Student: The target is a RidA family protein from Gammaproteobacteria: MSSPEAHLPRGLNSCPKFLPVDLLIDQYITHRSNIRSRTMNATNIYVPGSGDFCKAIHACDAKRVGNHIFISGQVGVKWGQTMEDFEVLPTYEEQVRQTWLNIKNVLEAAGGAPKDIVQIEQFIVHSEAPDIPFADKVMKIFEIKRELLPDAIPTGSAMGVTHLALPGLMLEIQVEAVVSA

The starting binder is a 71-residue minibinder: MEELIKVIEEGIKLVESAIKMIEKLKNMIKSGKGSKEDVESTKFLIKELIEWIKEEIKILIELIKELKKLL

Computed backbone of the complex, before any changes:
């Protein structure tokens, strides 16, 4: 079996033992790079910090299929340049602001703009920051959206959830966008 | 040869970042801030990172073998 084990993943393998060095370099660069899916005419989007983490867990920051942009749920994490260089921000308002900044960053990397956002889903861990009423948590999300992305007028829902992927995360916002000609 | 060295260097740095990420996630578990479910979710992410590191190291070893042939 080829590349890593007795039978290798298709992207990196076919014939594992004695690949020419140029082919090995090309396969490795392809493995780590943002490349289009051959089956869907789709592009995976990776931004600094979160992008390398996404690659490590077989995900992406966004996927663009034609004019449609699907953005992975964004959270109140301030990313540095490497996957380990992140901060879960301490307050709800800081997390909301950073979530919108992360959405904007990923959206722009995918070739979209705030006016292209068509739908959001808001997942709020209400047990985090329990002194803020749930309705005020929802209102804060829209308040900061108007400040940072005033042209974004999406459909959407808001709901309470019990947990998110990391300790301290208070909200997550999933975004879809459609780029106009 | 110089491109191969650069690719290997970048791969080693990425593995180093993933190891630091694992240590950070372990420290977040030890802090006691999360629920049992948060701890289990974080342990799952650590497991995924470990498996990813194992695959990266295998590839890096093959690239280093090719570099050795150029010497």
């Amino acid at each position: 079996m080829s590349s890593p084990e007795a039978h290798l993943p298709r992207g990196l393998n076919s014939c594992p033992k004695f690949l020419p060095v140029d082919l090995l370099i090309d396969q490795y660069i392809t493995h780590r790079s943002n490349i289009r899916s051959r089956t869907m005419n789709a592009t995976n989007i990776y931004v600094p910090g979160s992008g390398d983490f996404c690659k490590a867990i077989h995900a992406c920051d966004a996927k663009r299929v034609g004019n449609h942009i699907f953005i992975s749920g964004q959270v109140g994490v301030k990313w540095g340049q490497t996957m380990e260089d992140f901060e879960v921000l301490p307050t709800y308002e800081e997390q909301v602001r950073q979530t919108w900044l992360n959405i904007k960053n990923v959206l722009e990397a995918a070739g979209g703009a705030p006016k292209d956002i068509v739908q959001i889903e808001q997942f709020i861990v209400h047990s985090e920051a329990p002194d803020i009423p749930f309705a005020d948590k929802v209102m804060k999300i829209f308040e900061i959206k108007r400040e940072l992305l005033p042209d974004a007028i999406p459909t959407g829902s808001a709901m309470g959830v019990t947990h998110l992927a990391l300790p301290g995360l208070m909200l997550e916002i999933q975004v879809e966008a459609v780029v106009s000609a | 040869m110089e491109e191969l060295i650069k690719v290997i260097e970048e791969g080693i740095k990425l593995v180093e970042s993933a190891i630091k990420m694992i240590e950070k996630l372990k420290n977040m578990i030890k802090s006691g801030k999360g629920s049992k479910e948060d701890v289990e979710s974080t342990k799952f992410l650590i497991k995924e990172l470990i498996e990813w590191i194992k695959e990266e190291i295998k590839i890096l070893i093959e690239l280093i073998k090719e570099l050795k042939k150029l010497l």

How does it sit?

Tutor: All structures and binding effects here come from computation, not measurement. The binder lays two helices across the target. The first runs past target I25, Y28 and D52 to M83, E84 and F86. The second touches target H163, A165, L166 and P167, then F53, A56, Y28, L24 and V21. This is our parent sequence until a design scores above it.

Student: Take K to A at position 58 and E to K at position 66. Binder K58 has no steady contact, and E66 rests against target V21 and L24.

Tutor: The design scores level with the parent sequence, which stays. K66 keeps both contacts and hydrogen-bonds to the backbone of target K17 and L19, with no evident benefit. A58 makes no lasting contact.

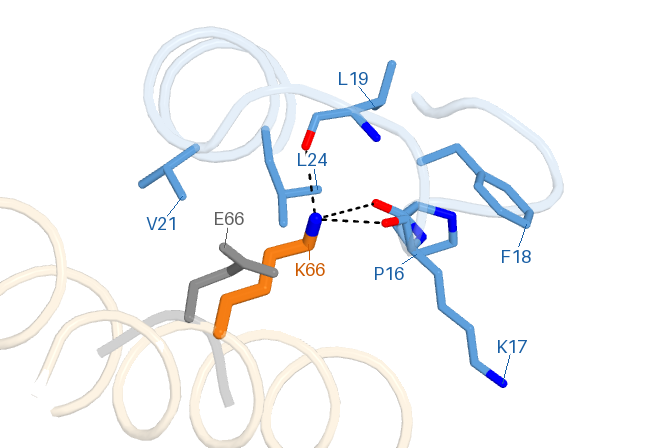
E to K at position 66 near target K17, L19, V21 and L24, with the old side chain gray, the new one orange and target residues blue. In every panel, a dashed line is a polar contact in that particular model; a bond that most other predictions lack is treated as absent in the text.

Student: What about L to Y at position 25, which grazes target L166, with E to D at position 66?

Tutor: That underperforms in silico. Y25 reaches target F53, F86 and L166, while the shorter D66 keeps L24 but loses V21. Tyrosine may crowd its neighbors, though either swap could be responsible.

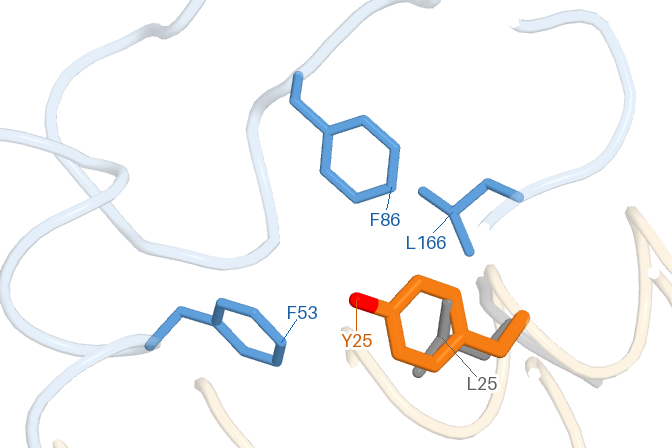
L to Y at position 25, with target F53, F86 and L166.

Student: Next, M to I at position 21 and I to A at position 59. Binder M21 nestles among target F53, M83, E84 and F86; I59 lies against Y28.

Tutor: It scores far below the parent sequence, and no reliable binding arrangement emerges. Branched isoleucine may fit poorly where flexible methionine did, and alanine would cover less of target Y28.

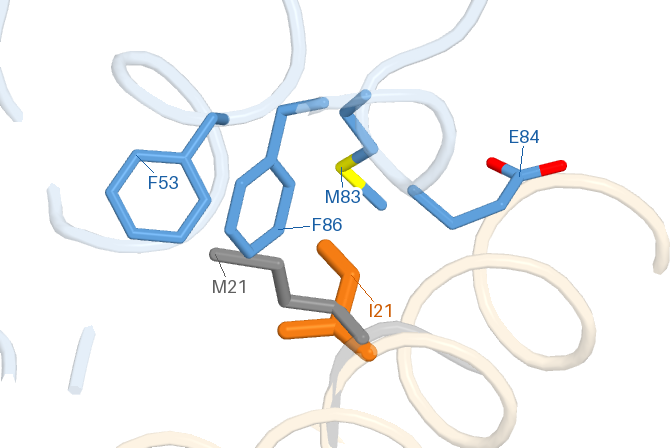
M to I at position 21, with target F53, M83, E84 and F86.

Student: And S to A at position 17 with M to L at position 28? Binder S17 touches target M83 and hydrogen-bonds to E84, and M28 contacts F86.

Tutor: Predicted binding hardly changes. A17 loses the hydrogen bond, L28 still meets target F86, and binder M21 picks up target W79. The serine's bond looks dispensable in this combination.

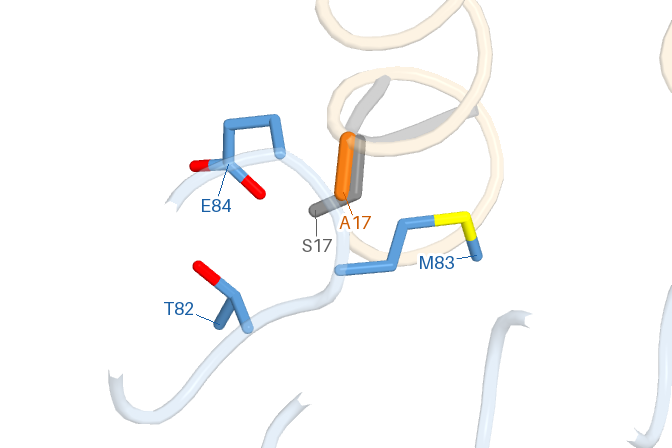
S to A at position 17, with target T82, M83 and E84.

Student: Consider G to E at position 11 and K to R at position 20. Binder G11 brushes target Y28 and R32; K20 leans on E84.

Tutor: The two designs score alike. E11 hydrogen-bonds to target Y28 and forms a salt bridge with R32, and R20 forms one with E84. Water may compete for these charges, and binder L49's lost contact with target F53 could offset any gain.

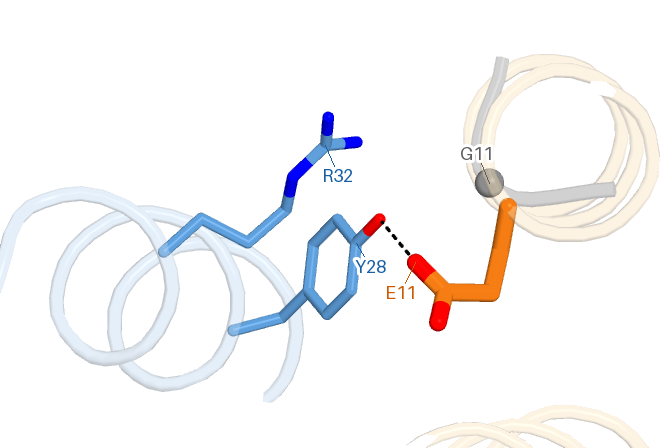
G to E at position 11, with target Y28 and R32.

Student: Suppose it's G to M at position 11, with E to A at position 62, which has no steady partner?

Tutor: It performs about equally in silico. M11 settles against target Y28, and A62 stays unengaged. Position 11 seems to accept a longer side chain without profiting from it.

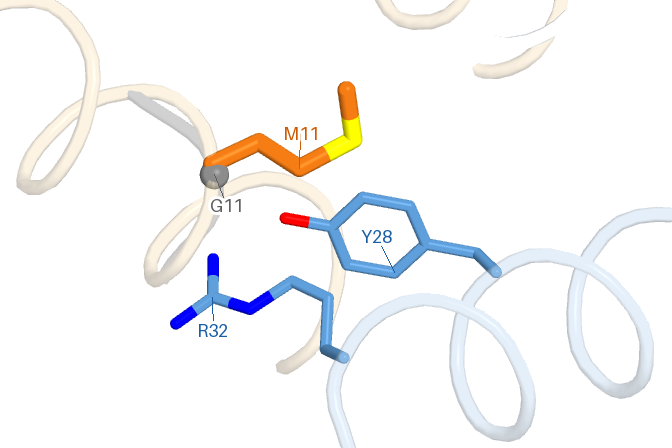
G to M at position 11, with target Y28 and R32.

Student: How about M to Y at position 21, beside target F53 and F86, and E to I at position 66, beside V21 and L24?

Tutor: This is predicted to weaken binding sharply, and the binder's placement becomes uncertain. A rigid ring may not suit methionine's pocket, but I66 could contribute too.

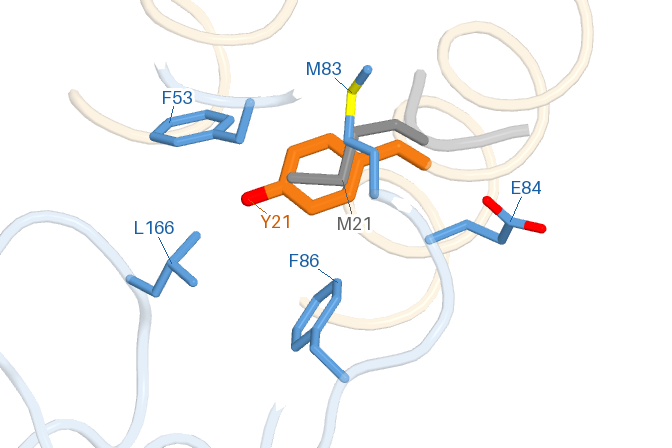
M to Y at position 21, with target F53, M83, E84, F86 and L166.

Student: Now pair M to Y at position 21 with L to M at position 25, the leucine just reaching target L166.

Tutor: It underperforms badly in silico, again without a dependable placement. Y21 is the shared swap, making it the likelier cause. Since the I21 design also drops, this pocket probably favors a flexible, unbranched chain.

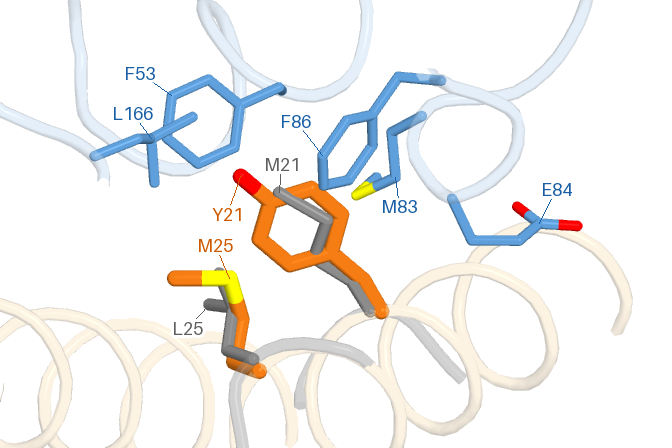
M to Y at position 21 and L to M at position 25, with target F53, M83, E84, F86 and L166.

Student: What of E to S at position 10, which skims target R32, and E to N at the unengaged position 62?

Tutor: No real change is predicted. S10 hydrogen-bonds to target R32, while N62 finds no partner. A few contacts appear elsewhere, but the additions seem too peripheral to matter.

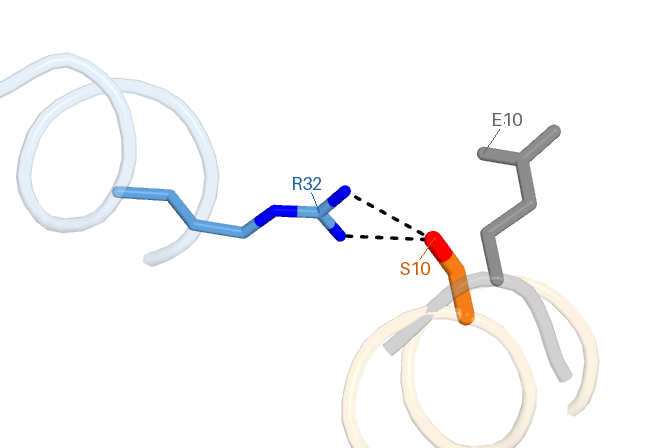
E to S at position 10, with target R32.

Student: Then A to L at position 18 and E to D at position 56. Binder A18 sits against target M83, and E56 hydrogen-bonds to Y28.

Tutor: The design falls far below the parent sequence, with no trustworthy model of the complex. Leucine may be too bulky beside target M83, or aspartate may serve Y28 poorly; the pair doesn't tell us which.

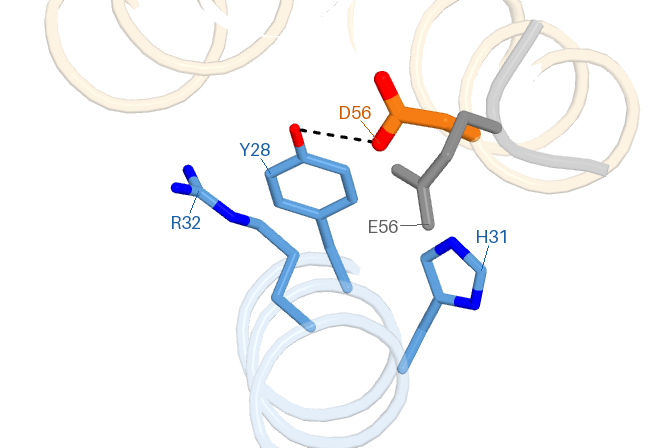
E to D at position 56, with target Y28, H31 and R32.

Student: Take W to F at position 52, which lies on target A56, and I to K at position 61, which has no steady contact.

Tutor: This outperforms in silico and becomes the parent sequence. F52 still lies on target A56, and K61 stays unengaged, so the contacts don't explain the gain. A smaller ring may fit more easily, or lysine may suit a water-facing position.

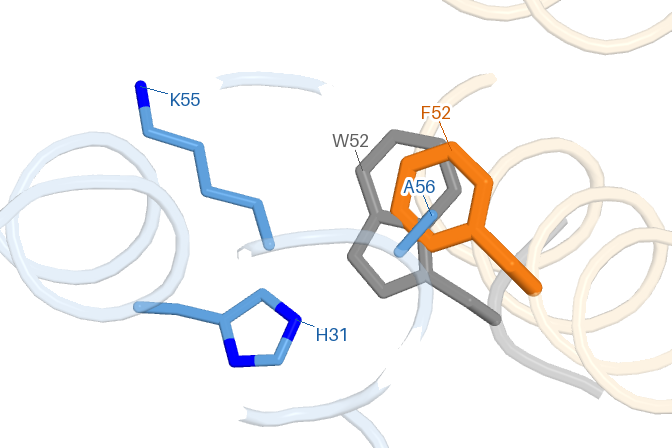
W to F at position 52, with target H31, K55 and A56.

Student: On that parent sequence, what about E to D at position 62 and L to M at position 63? Binder E62 remains unpartnered; L63 touches target L24 and Y28.

Tutor: It scores about the same, so neither swap is kept. M63 holds target Y28 but lets go of L24, and D62 adds no contact. Either hydrophobic chain seems adequate at position 63.

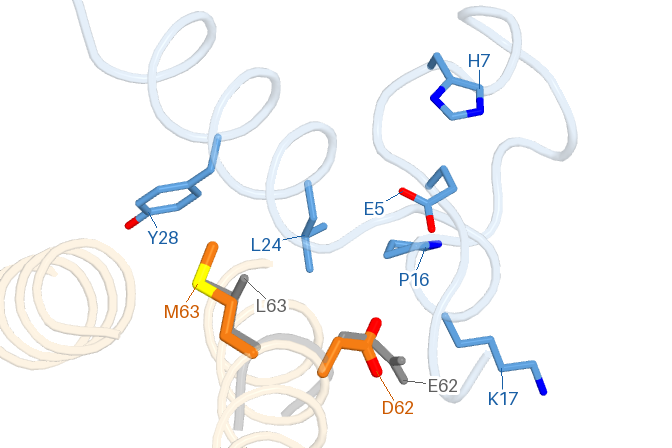
L to M at position 63 and E to D at position 62, with target residues including L24 and Y28.

Student: And S to W at position 17 with K to V at position 24? Binder S17 meets target M83 and E84. K24 rests on F86 and hydrogen-bonds to the backbone of E84 and F86.

Tutor: Binding is predicted to weaken greatly, and the binder finds no convincing position. Tryptophan may overfill a spot that accepts serine or alanine, and valine's side chain cannot make lysine's hydrogen bonds.

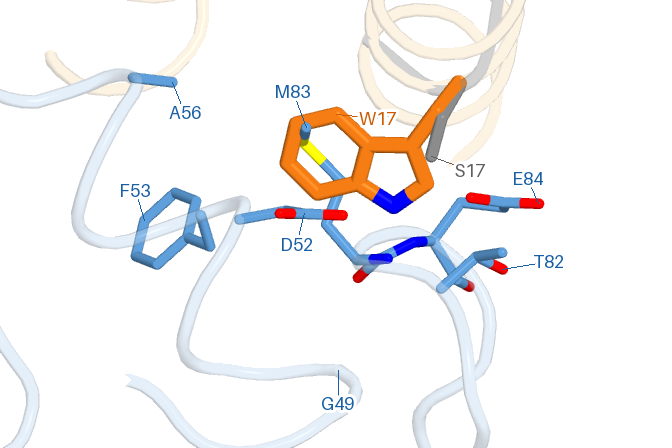
S to W at position 17, laid onto the earlier design's pose, with target residues including F53, M83 and E84.

Student: Next, T to I at position 42 and E to A at position 66. Binder T42 grazes target A165, L166 and P167, and E66 now only brushes L24.

Tutor: The pair is predicted to strengthen binding, and both swaps carry forward. Binder I42 and M28 now meet target P167, and A66 meets V21, although binder S41 loses its hydrogen bond to target A165 and L45 leaves L166. Nonpolar side chains plausibly suit both patches, but neither swap is isolated.

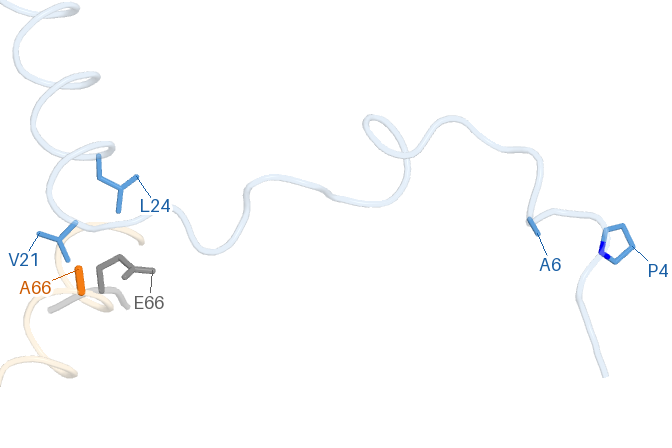
E to A at position 66, with target P4, A6, V21 and L24.

Student: What about E to N at position 56 and I to T at position 59? Binder E56 now hydrogen-bonds to target Y28 and H31; I59 rests on Y28.

Tutor: That ties with the parent sequence. N56 keeps the bond to target Y28, and T59 still touches it. As asparagine is about aspartate's size, shortness alone probably doesn't explain the earlier D56 design's drop.

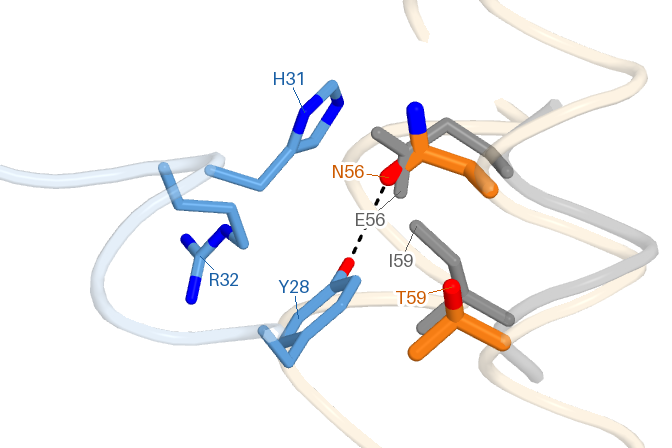
E to N at position 56 and I to T at position 59, with target Y28, H31 and R32.

Student: Consider L to F at position 45, against target F53, and I to M at position 59, against Y28.

Tutor: It scores above the parent sequence and replaces it. F45 spans target F53, I57, A165 and L166, while M59 stays on Y28. The ring filling that hydrophobic patch is the likelier reason, though methionine may help.

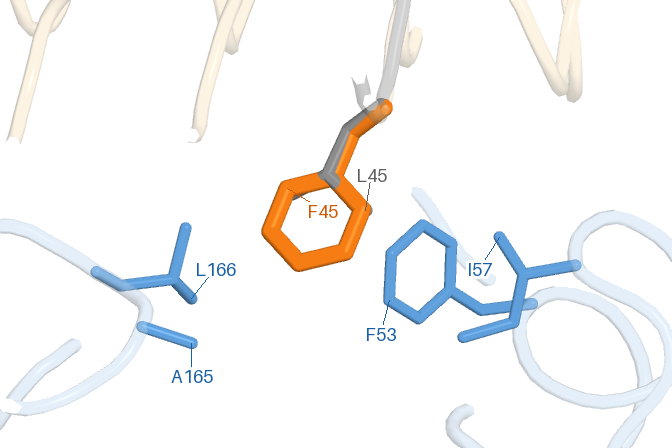
L to F at position 45, with target F53, I57, A165 and L166.

Student: Then D to S at position 38 and I to T at position 42? Both old residues touch target P167.

Tutor: Predicted binding holds steady, and the parent sequence stays. S38 and T42 hydrogen-bond to the backbone of target L164 and A165, respectively, and T42 touches L166. These bonds may compensate for binder positions 28 and 42 leaving target P167.

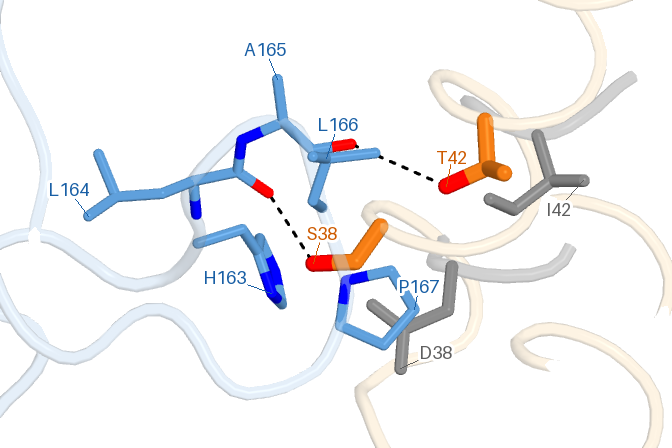
D to S at position 38 and I to T at position 42, with target H163 through P167.

Student: And M to I at position 28, with I to T at position 42? Binder M28 touches target F86 and P167, and I42 touches P167.

Tutor: This underperforms in silico. I28 keeps target P167 but loses F86, and T42 only skims the loop. Binder L28 retained F86 and was tolerated, so that loss may matter, though T42 also lacks S38 here.

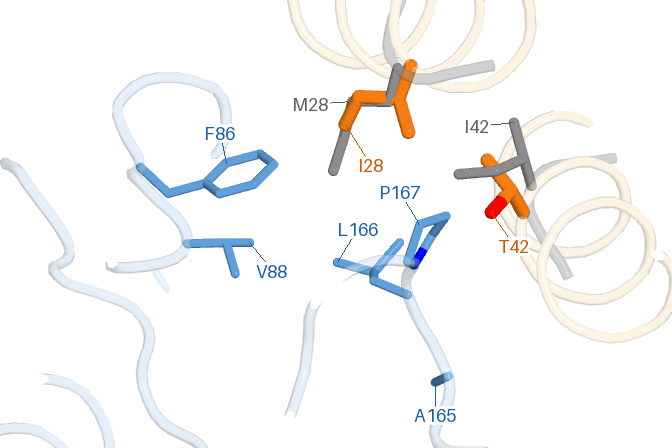
M to I at position 28 and I to T at position 42, with target F86, V88, A165, L166 and P167.

Student: Which design comes out best overall?

Tutor: The one carrying binder I42, F45, F52, M59, K61 and A66. It scores far above the start, with a confidently predicted interface: MEELIKVIEEGIKLVESAIKMIEKLKNMIKSGKGSKEDVESIKFFIKELIEFIKEEIKMLKELIKALKKLL

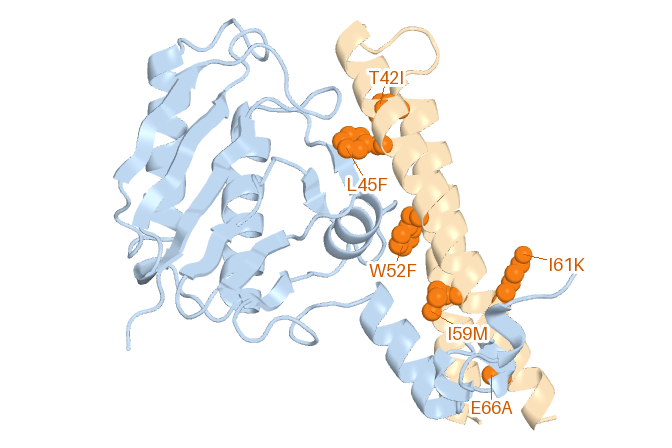
The final complex, with the target pale blue, the binder pale orange and side chains that differ from the start as orange spheres.

Student: So what does this target want from a binder?

Tutor: The predictions favor hydrophobic coverage around target F53 and F86: flexible methionine at binder position 21, phenylalanine at 45, and a chain at 28 that reaches F86. They favor retaining binder K24 for its bonds to the target backbone, and small residues at 17 and 18 beside target M83. Along the second helix, the best design puts isoleucine at 42 on target P167, phenylalanine at 52 on A56, a hydrogen-bonding side chain at 56 and nonpolar ones at 59 and 63 on Y28, and alanine at 66.

The predictions argue against tyrosine or isoleucine at binder position 21, bulk at 17 or 18, and perhaps tyrosine at 25 or isoleucine at 28, though each comes paired with another swap. Extra polar contacts from binder positions 10, 11, 20 and 66 bring no predicted gain.